The target is a DUF1667 domain-containing protein from Spirochaetota: MSEMICITCPLGCHLSIQRISETEISVTGNRCSRGETYAKEELLFPKRVVTTTCRAVGLPAGAQAASLYAPRRVPVRTADAFPKEKIPELLKLAANLEVTLPVRRGEVLVRDALGTGIDLVATRTISCGEPS

The starting binder is a nanobody (VHH): EVQLVESGGGLVQPGGSLRLSCAASDYTSSYYYMGWYRQAPGKGREFVAAIYIGDVTTYADSVKGRFTISRDNSKNTVYLQMNSLRAEDTAVYYCAAEDNYNRYDRYWGQGTQVTVSS

The two are predicted to dock like this:
Amino acid sequence: MSEMICITCPLGCHLSIQRISETEISVTGNRCSRGETYAKEELLFPKRVVTTTCRAVGLPAGAQAASLYAPRRVPVRTADAFPKEKIPELLKLAANLEVTLPVRRGEVLVRDALGTGIDLVATRTISCGEPS
Amino acid sequence: EVQLVESGGGLVQPGGSLRLSCAASDYTSSYYYMGWYRQAPGKGREFVAAIYIGDVTTYADSVKGRFTISRDNSKNTVYLQMNSLRAEDTAVYYCAAEDNYNRYDRYWGQGTQVTVSS
């Protein structure tokens, strides 16, 4: 059994939590339904900002795609906290994605990733031939 | 230049099935994203299903378990198998694609009508 404080209103109810299964919890101490909803969302639907890298490829015209001096990976992150349950699929997508250089910090690389409303964005500006 | 051509729409009874196809007519590179959206009369365009590079798929909650997206890379074609159709699925269905080279542009097809009616 665990405890948490509901922050959905000024009452600050002390919630008592009993996990029944991986998908089900029992919540007591809430004075309204928002306390139960709050506990279930925080404990059952976890979210995380995800950081990883994607393969970098250079511009095709006049550039060597496999130059030893060119960056091979573009650092990326989700623009907001991303549903934990979808992270394995996001990482598989990122592992297969090729990002054409140049890229600017904050540039959207995958719009509305996996239907979440959350973009995958570059975290650094990288020009062709520049080390990051 | 990419042109997307949808086919497979039509009239079907509730509980029936349809298979939509979308072919890229001058597709010469991999798309990281191909997907389906739909628009019912008087409503905004809504997401239905997508397939990403690496064969990662995702579906709108309203169609999970009934619709299946797939693709045939040898034919530059994405498919939407629609089973257990309901009146609420009636809409114009649009194919969409994005490639790695031109990340700011999404390509759209002309749309194909799906009507679920007895």

The site spans a target helix bearing E89, K92, L93 and N96, a short strand from E98 to T100, and loops that mix hydrophobic L97, V108, L109, V110 and L114 with charged E107 and R111. Of the nanobody's binding loops, CDR1 rests on L97 and V110, CDR2 covers the helix and L114, and CDR3 reaches T100 and the stretch from E107 to R111.

Numbering runs sequentially along each chain, not by an antibody scheme. All structures and outcomes here are computed, not measured at the bench. Each variant makes swaps in the parent, the best binder so far.

Y104V replaces a CDR3 tyrosine that lies against target E107 and hydrogen-bonds to it. The variant ranks about level with the parent, which stays. Valine makes no lasting contact, and binder E98 loses its salt bridge to target R111, but new hydrogen bonds to target T100 and P102 may compensate.

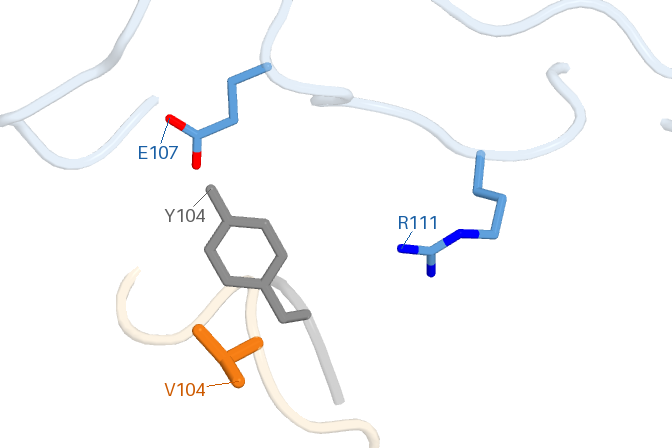
Y104V near target E107 and R111, with the old side chain gray, the new one orange and target residues blue. Dashes in these pictures mark polar contacts in a single prediction; a bond that most other predictions lack is treated as absent in the text.

T58L changes a CDR2 threonine that touches target L114 and hydrogen-bonds to its backbone. The swap is predicted to improve binding and is kept. Leucine gives up the bond but still meets L114, plausibly a better hydrophobic match. Target R111 also loses its salt bridge with binder E98 and its like-charge neighbor, binder R106, while gaining contact with binder Y104, so the benefit may not be purely local.

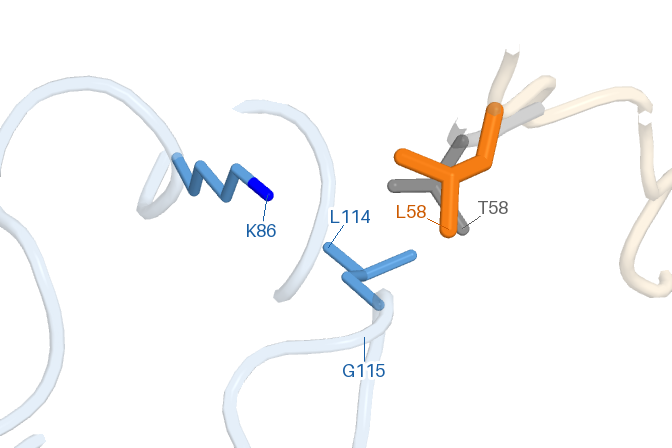
T58L beside target K86, L114 and G115.

N100Y and Y104D come together in CDR3. The asparagine grazes target E98 and T100, while the tyrosine now touches target V108 and R111 and bonds to the V108 backbone. This variant ranks far lower and is dropped. The model cannot place it reliably; either bulk at 100 or a charge beside hydrophobic V108 could be responsible.

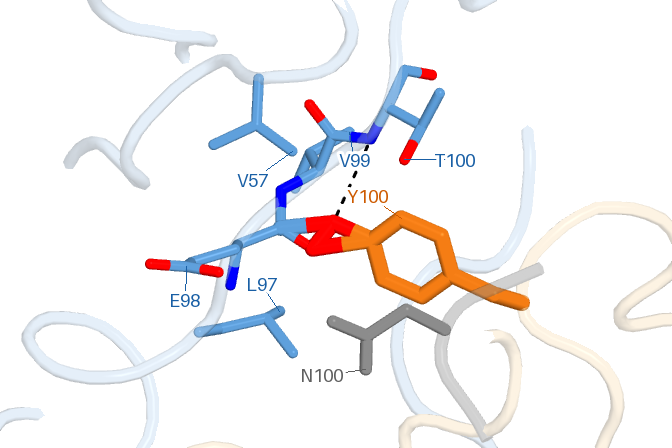
N100Y beside target L97, E98, V99 and T100.

Y101F and Y104L replace two CDR3 tyrosines, one resting on target T100, the other on target V108 and R111. The pair is predicted to boost binding, and both join the parent. F101 keeps the T100 contact, while L104 nestles against V108 and R111 and hydrogen-bonds to R111 through its own backbone. Leucine may seat the loop better, but neither swap can take sole credit.

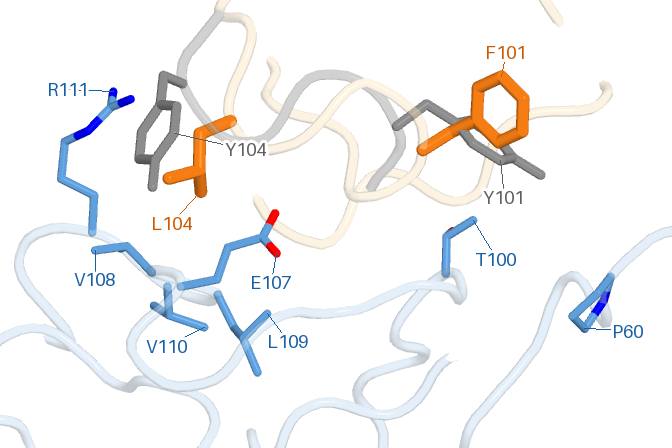
Y101F and Y104L with target T100 and E107 through R111.

I53G removes a CDR2 side chain that lies on target N96 and L97. The ranking hardly moves, and the parent stays. The binder shifts: G53 makes a backbone-to-backbone hydrogen bond with target E98, and binder Y32 bonds to the target L109 backbone, while binder Y52 loses its bond to target L114. Gains and losses seem to cancel.

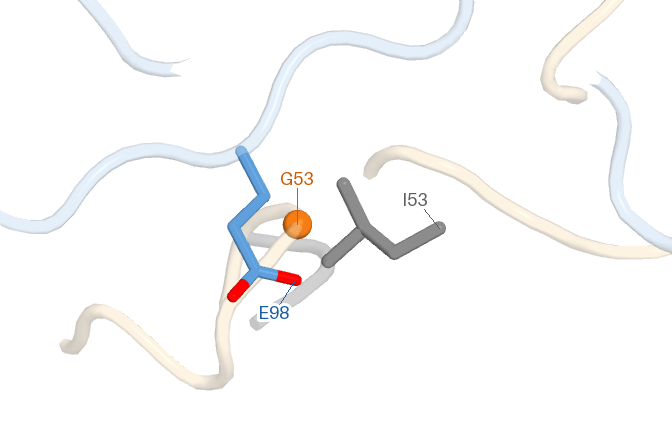
I53G near target E98, with the old binder laid onto the new pose.

Y52F takes the hydroxyl off a CDR2 tyrosine that contacts target L93 and L114 and hydrogen-bonds to the L114 backbone. By the model, the variant is far less likely to bind. No dependable pose emerges. Since the ring remains, the hydroxyl's bond is probably what is missed.

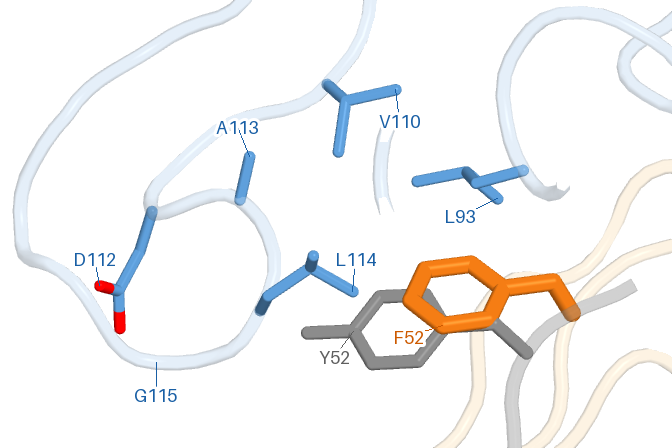
Y52F among target L93, V110 and L114.

N100L replaces an asparagine that, in this parent, hydrogen-bonds to the backbone of target E98. It ranks far lower, with its placement uncertain. Leucine is similar in size but has no polar group, which suggests that the bond to the strand matters.

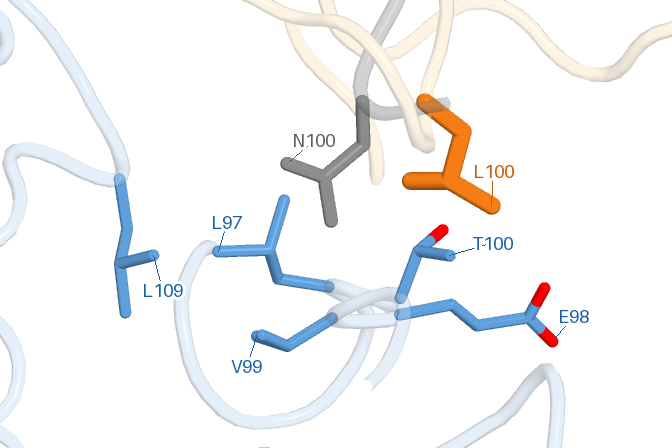
N100L near target E98 and T100, with the variant laid onto the parent's pose.

N100F puts an aromatic ring in place of that same bond to target E98. This is predicted to impair binding severely, and the model settles on no clear arrangement. Like leucine, phenylalanine cannot supply the amide's hydrogen bond, and its bulk may add to the cost.

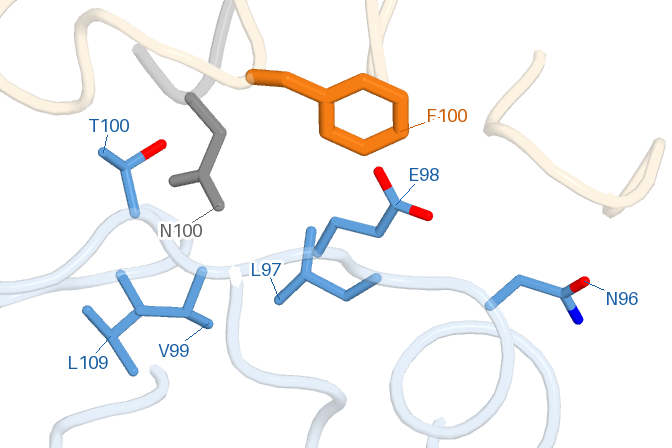
N100F beside target N96 through T100 and L109.

I53F and L104Y enlarge the isoleucine on target N96 and L97 and the leucine on target V108 and R111. The variant ranks far below the parent. Without a trustworthy pose there are no new contacts to read. Crowding at the helix end is plausible, but so is a cost from losing the leucine.

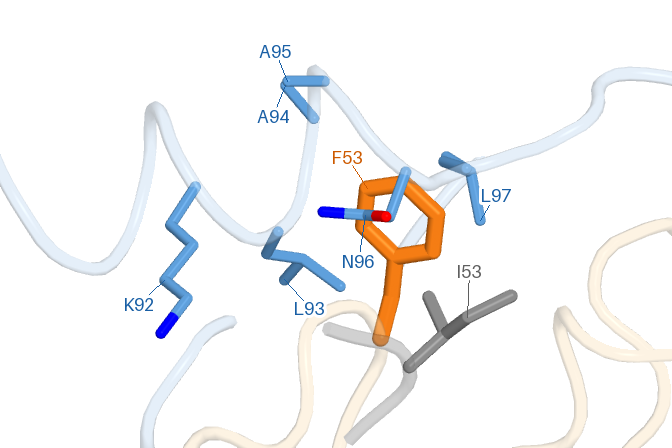
I53F near target K92 through L97, with the variant laid onto the parent's pose.

G54F adds a ring where a CDR2 glycine only brushes target K92 and N96. Predicted binding is greatly diminished, and the binder's position is unresolved. There may be too little room against the helix, or the loop may need glycine's backbone flexibility.

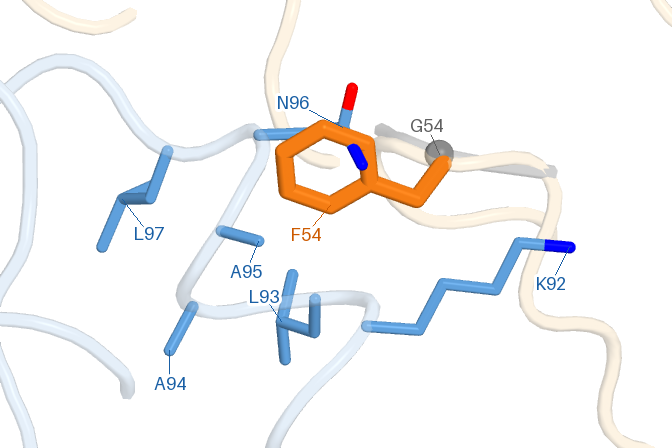
G54F near target K92 and N96, with the variant laid onto the parent's pose.

L58I exchanges the leucine on target L114 for its isomer. The two rank about equally, so leucine stays. Isoleucine touches the same residue, suggesting that hydrophobic character matters more here than exact branching.

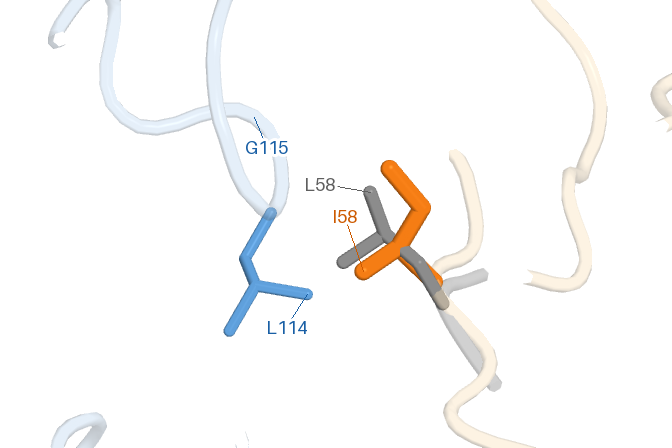
L58I beside target L114 and G115.

Y31N changes a CDR1 tyrosine with no persistent target contact. The variant ranks lower. Asparagine makes none either, so the contacts do not explain the result.

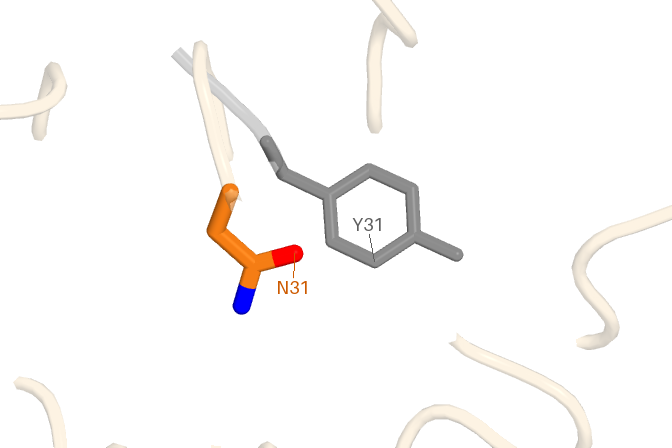
Y31N, with no target residue close enough to draw.

Y52T substitutes a short side chain for the tyrosine that spans target L93 and L114 and bonds to the L114 backbone. The model finds this variant much less likely to bind and cannot dock it with confidence. Threonine has a hydroxyl but probably lacks the reach. Taken with Y52F, this suggests the position needs ring and hydroxyl together.

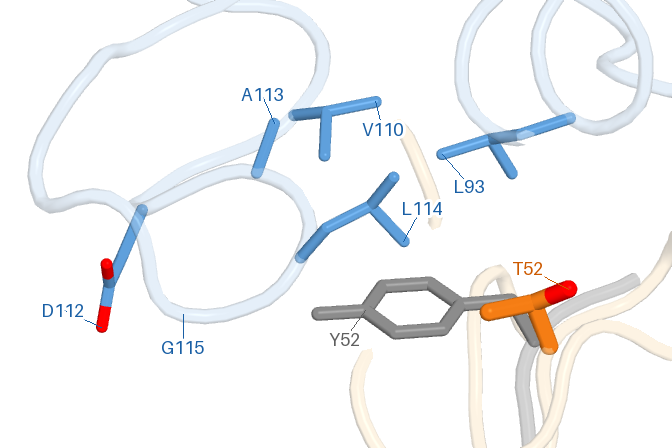
Y52T near target L93 and L114, with the variant laid onto the parent's pose.

L58T and L104Y restore two starting residues, removing the leucines on target L114 and on target V108 and R111. The result ranks far lower and has no reliable pose. Only Y101F separates it from the start, so that swap alone seems unable to sustain the gains. One or both leucines are likely needed.

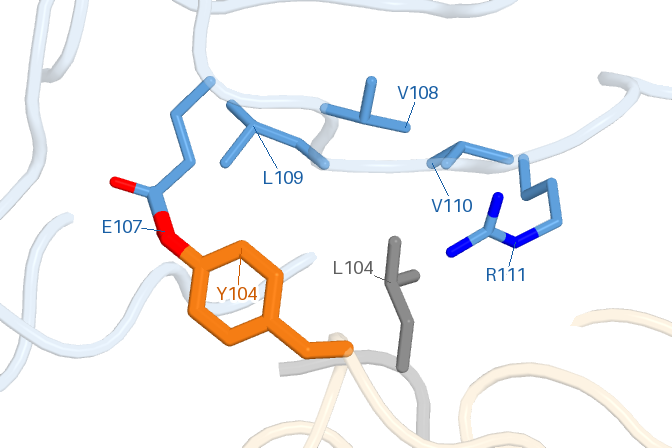
L104Y beside target E107 through R111.

G54I and L58R alter the glycine skimming target K92 and N96 and the leucine on target L114. Together they are predicted to diminish binding. I54 now touches target K92, L93 and N96, and R58 touches target L114 and G115, but binder I53 loses target L97 and binder V56 loses target K92. Added bulk may displace its neighbors, or arginine may suit the hydrophobic patch poorly.

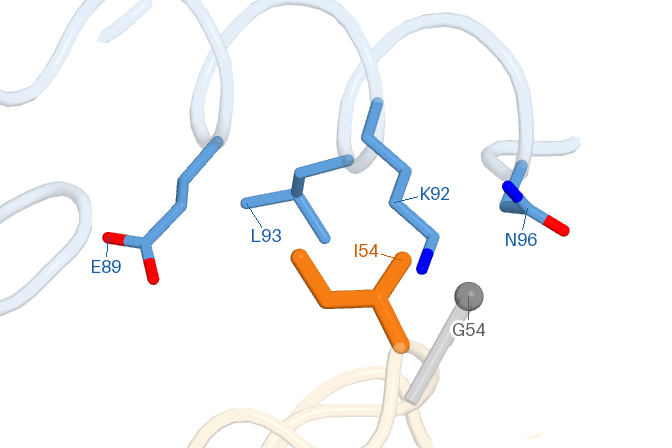
G54I against target E89, K92, L93 and N96.

Y32G strips away the CDR1 ring lying on target L97 and V110. The ranking falls steeply, and no convincing complex is predicted. Glycine probably leaves those hydrophobic side chains uncovered and may loosen the loop.

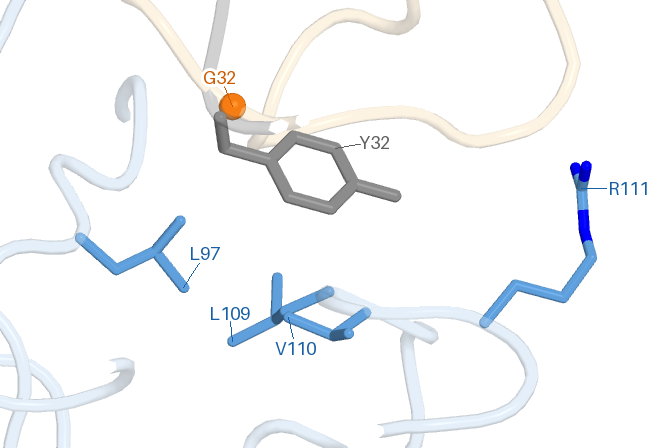
Y32G near target L97 and V110, with the variant laid onto the parent's pose.

R103N shortens a CDR3 arginine that lies along target E107 and L109, forms a salt bridge with E107 and bonds to the target T100 backbone. The swap is predicted to impair binding greatly, leaving the pose in doubt. Asparagine lacks the charge and is probably too short to span these partners.

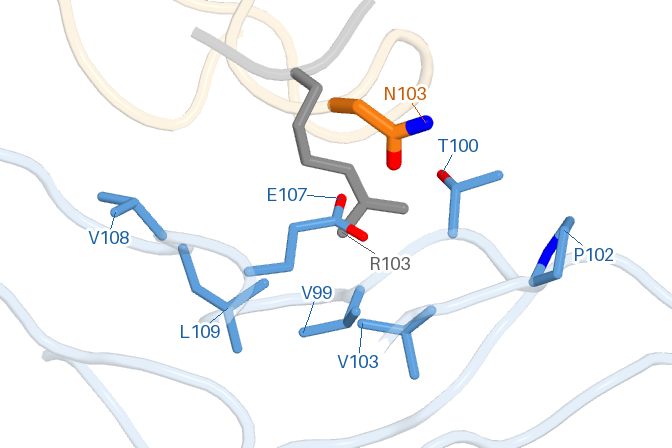
R103N among target T100, P102, E107 and L109.

I53V trims one carbon from the isoleucine on target N96 and L97. The variant ranks higher and becomes the parent. Valine keeps both contacts, while binder F101 loses its contact with target T100. A smaller branched side chain may fit more easily, though the contacts offer no clear explanation.

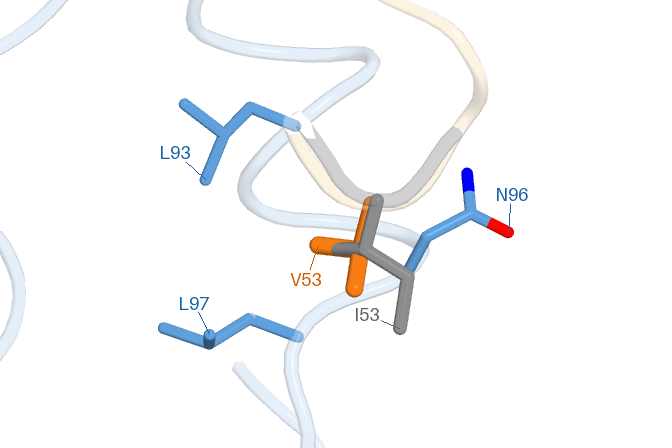
I53V beside target L93, N96 and L97.

The best design carries I53V, T58L, Y101F and Y104L: EVQLVESGGGLVQPGGSLRLSCAASDYTSSYYYMGWYRQAPGKGREFVAAIYVGDVTLYADSVKGRFTISRDNSKNTVYLQMNSLRAEDTAVYYCAAEDNFNRLDRYWGQGTQVTVSS

It ranks far higher than the start, and its predicted interface is moderately confident.

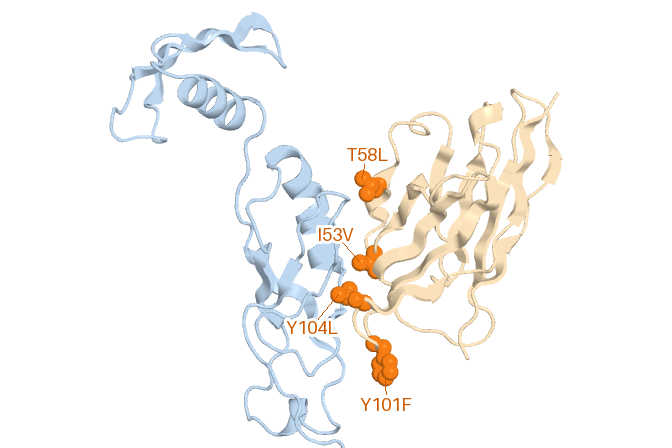
The final complex, with the target pale blue, the binder pale orange and the side chains that differ from the start as orange spheres.

Against this target, the predictions favor a binder that covers hydrophobic side chains while hydrogen-bonding to nearby backbone. Four binder residues appear to carry the interface: Y32 lays a ring on target L97 and V110, Y52 offers both ring and hydroxyl at target L114, N100 presents a small amide to the target E98 backbone, and R103 extends a positive charge to target E107.

Around these, the predictions favor modest aliphatic side chains on the binder: valine at 53, leucine or isoleucine at 58 and, less certainly, leucine at 104. Binder V56 sits on the helix but is untested. They also favor keeping binder G54 and Y31, despite little or no direct contact. The changes to avoid are bulk at 54, hydrophobic or aromatic residues at 100, and any trimming of the side chains at 32, 52 and 103.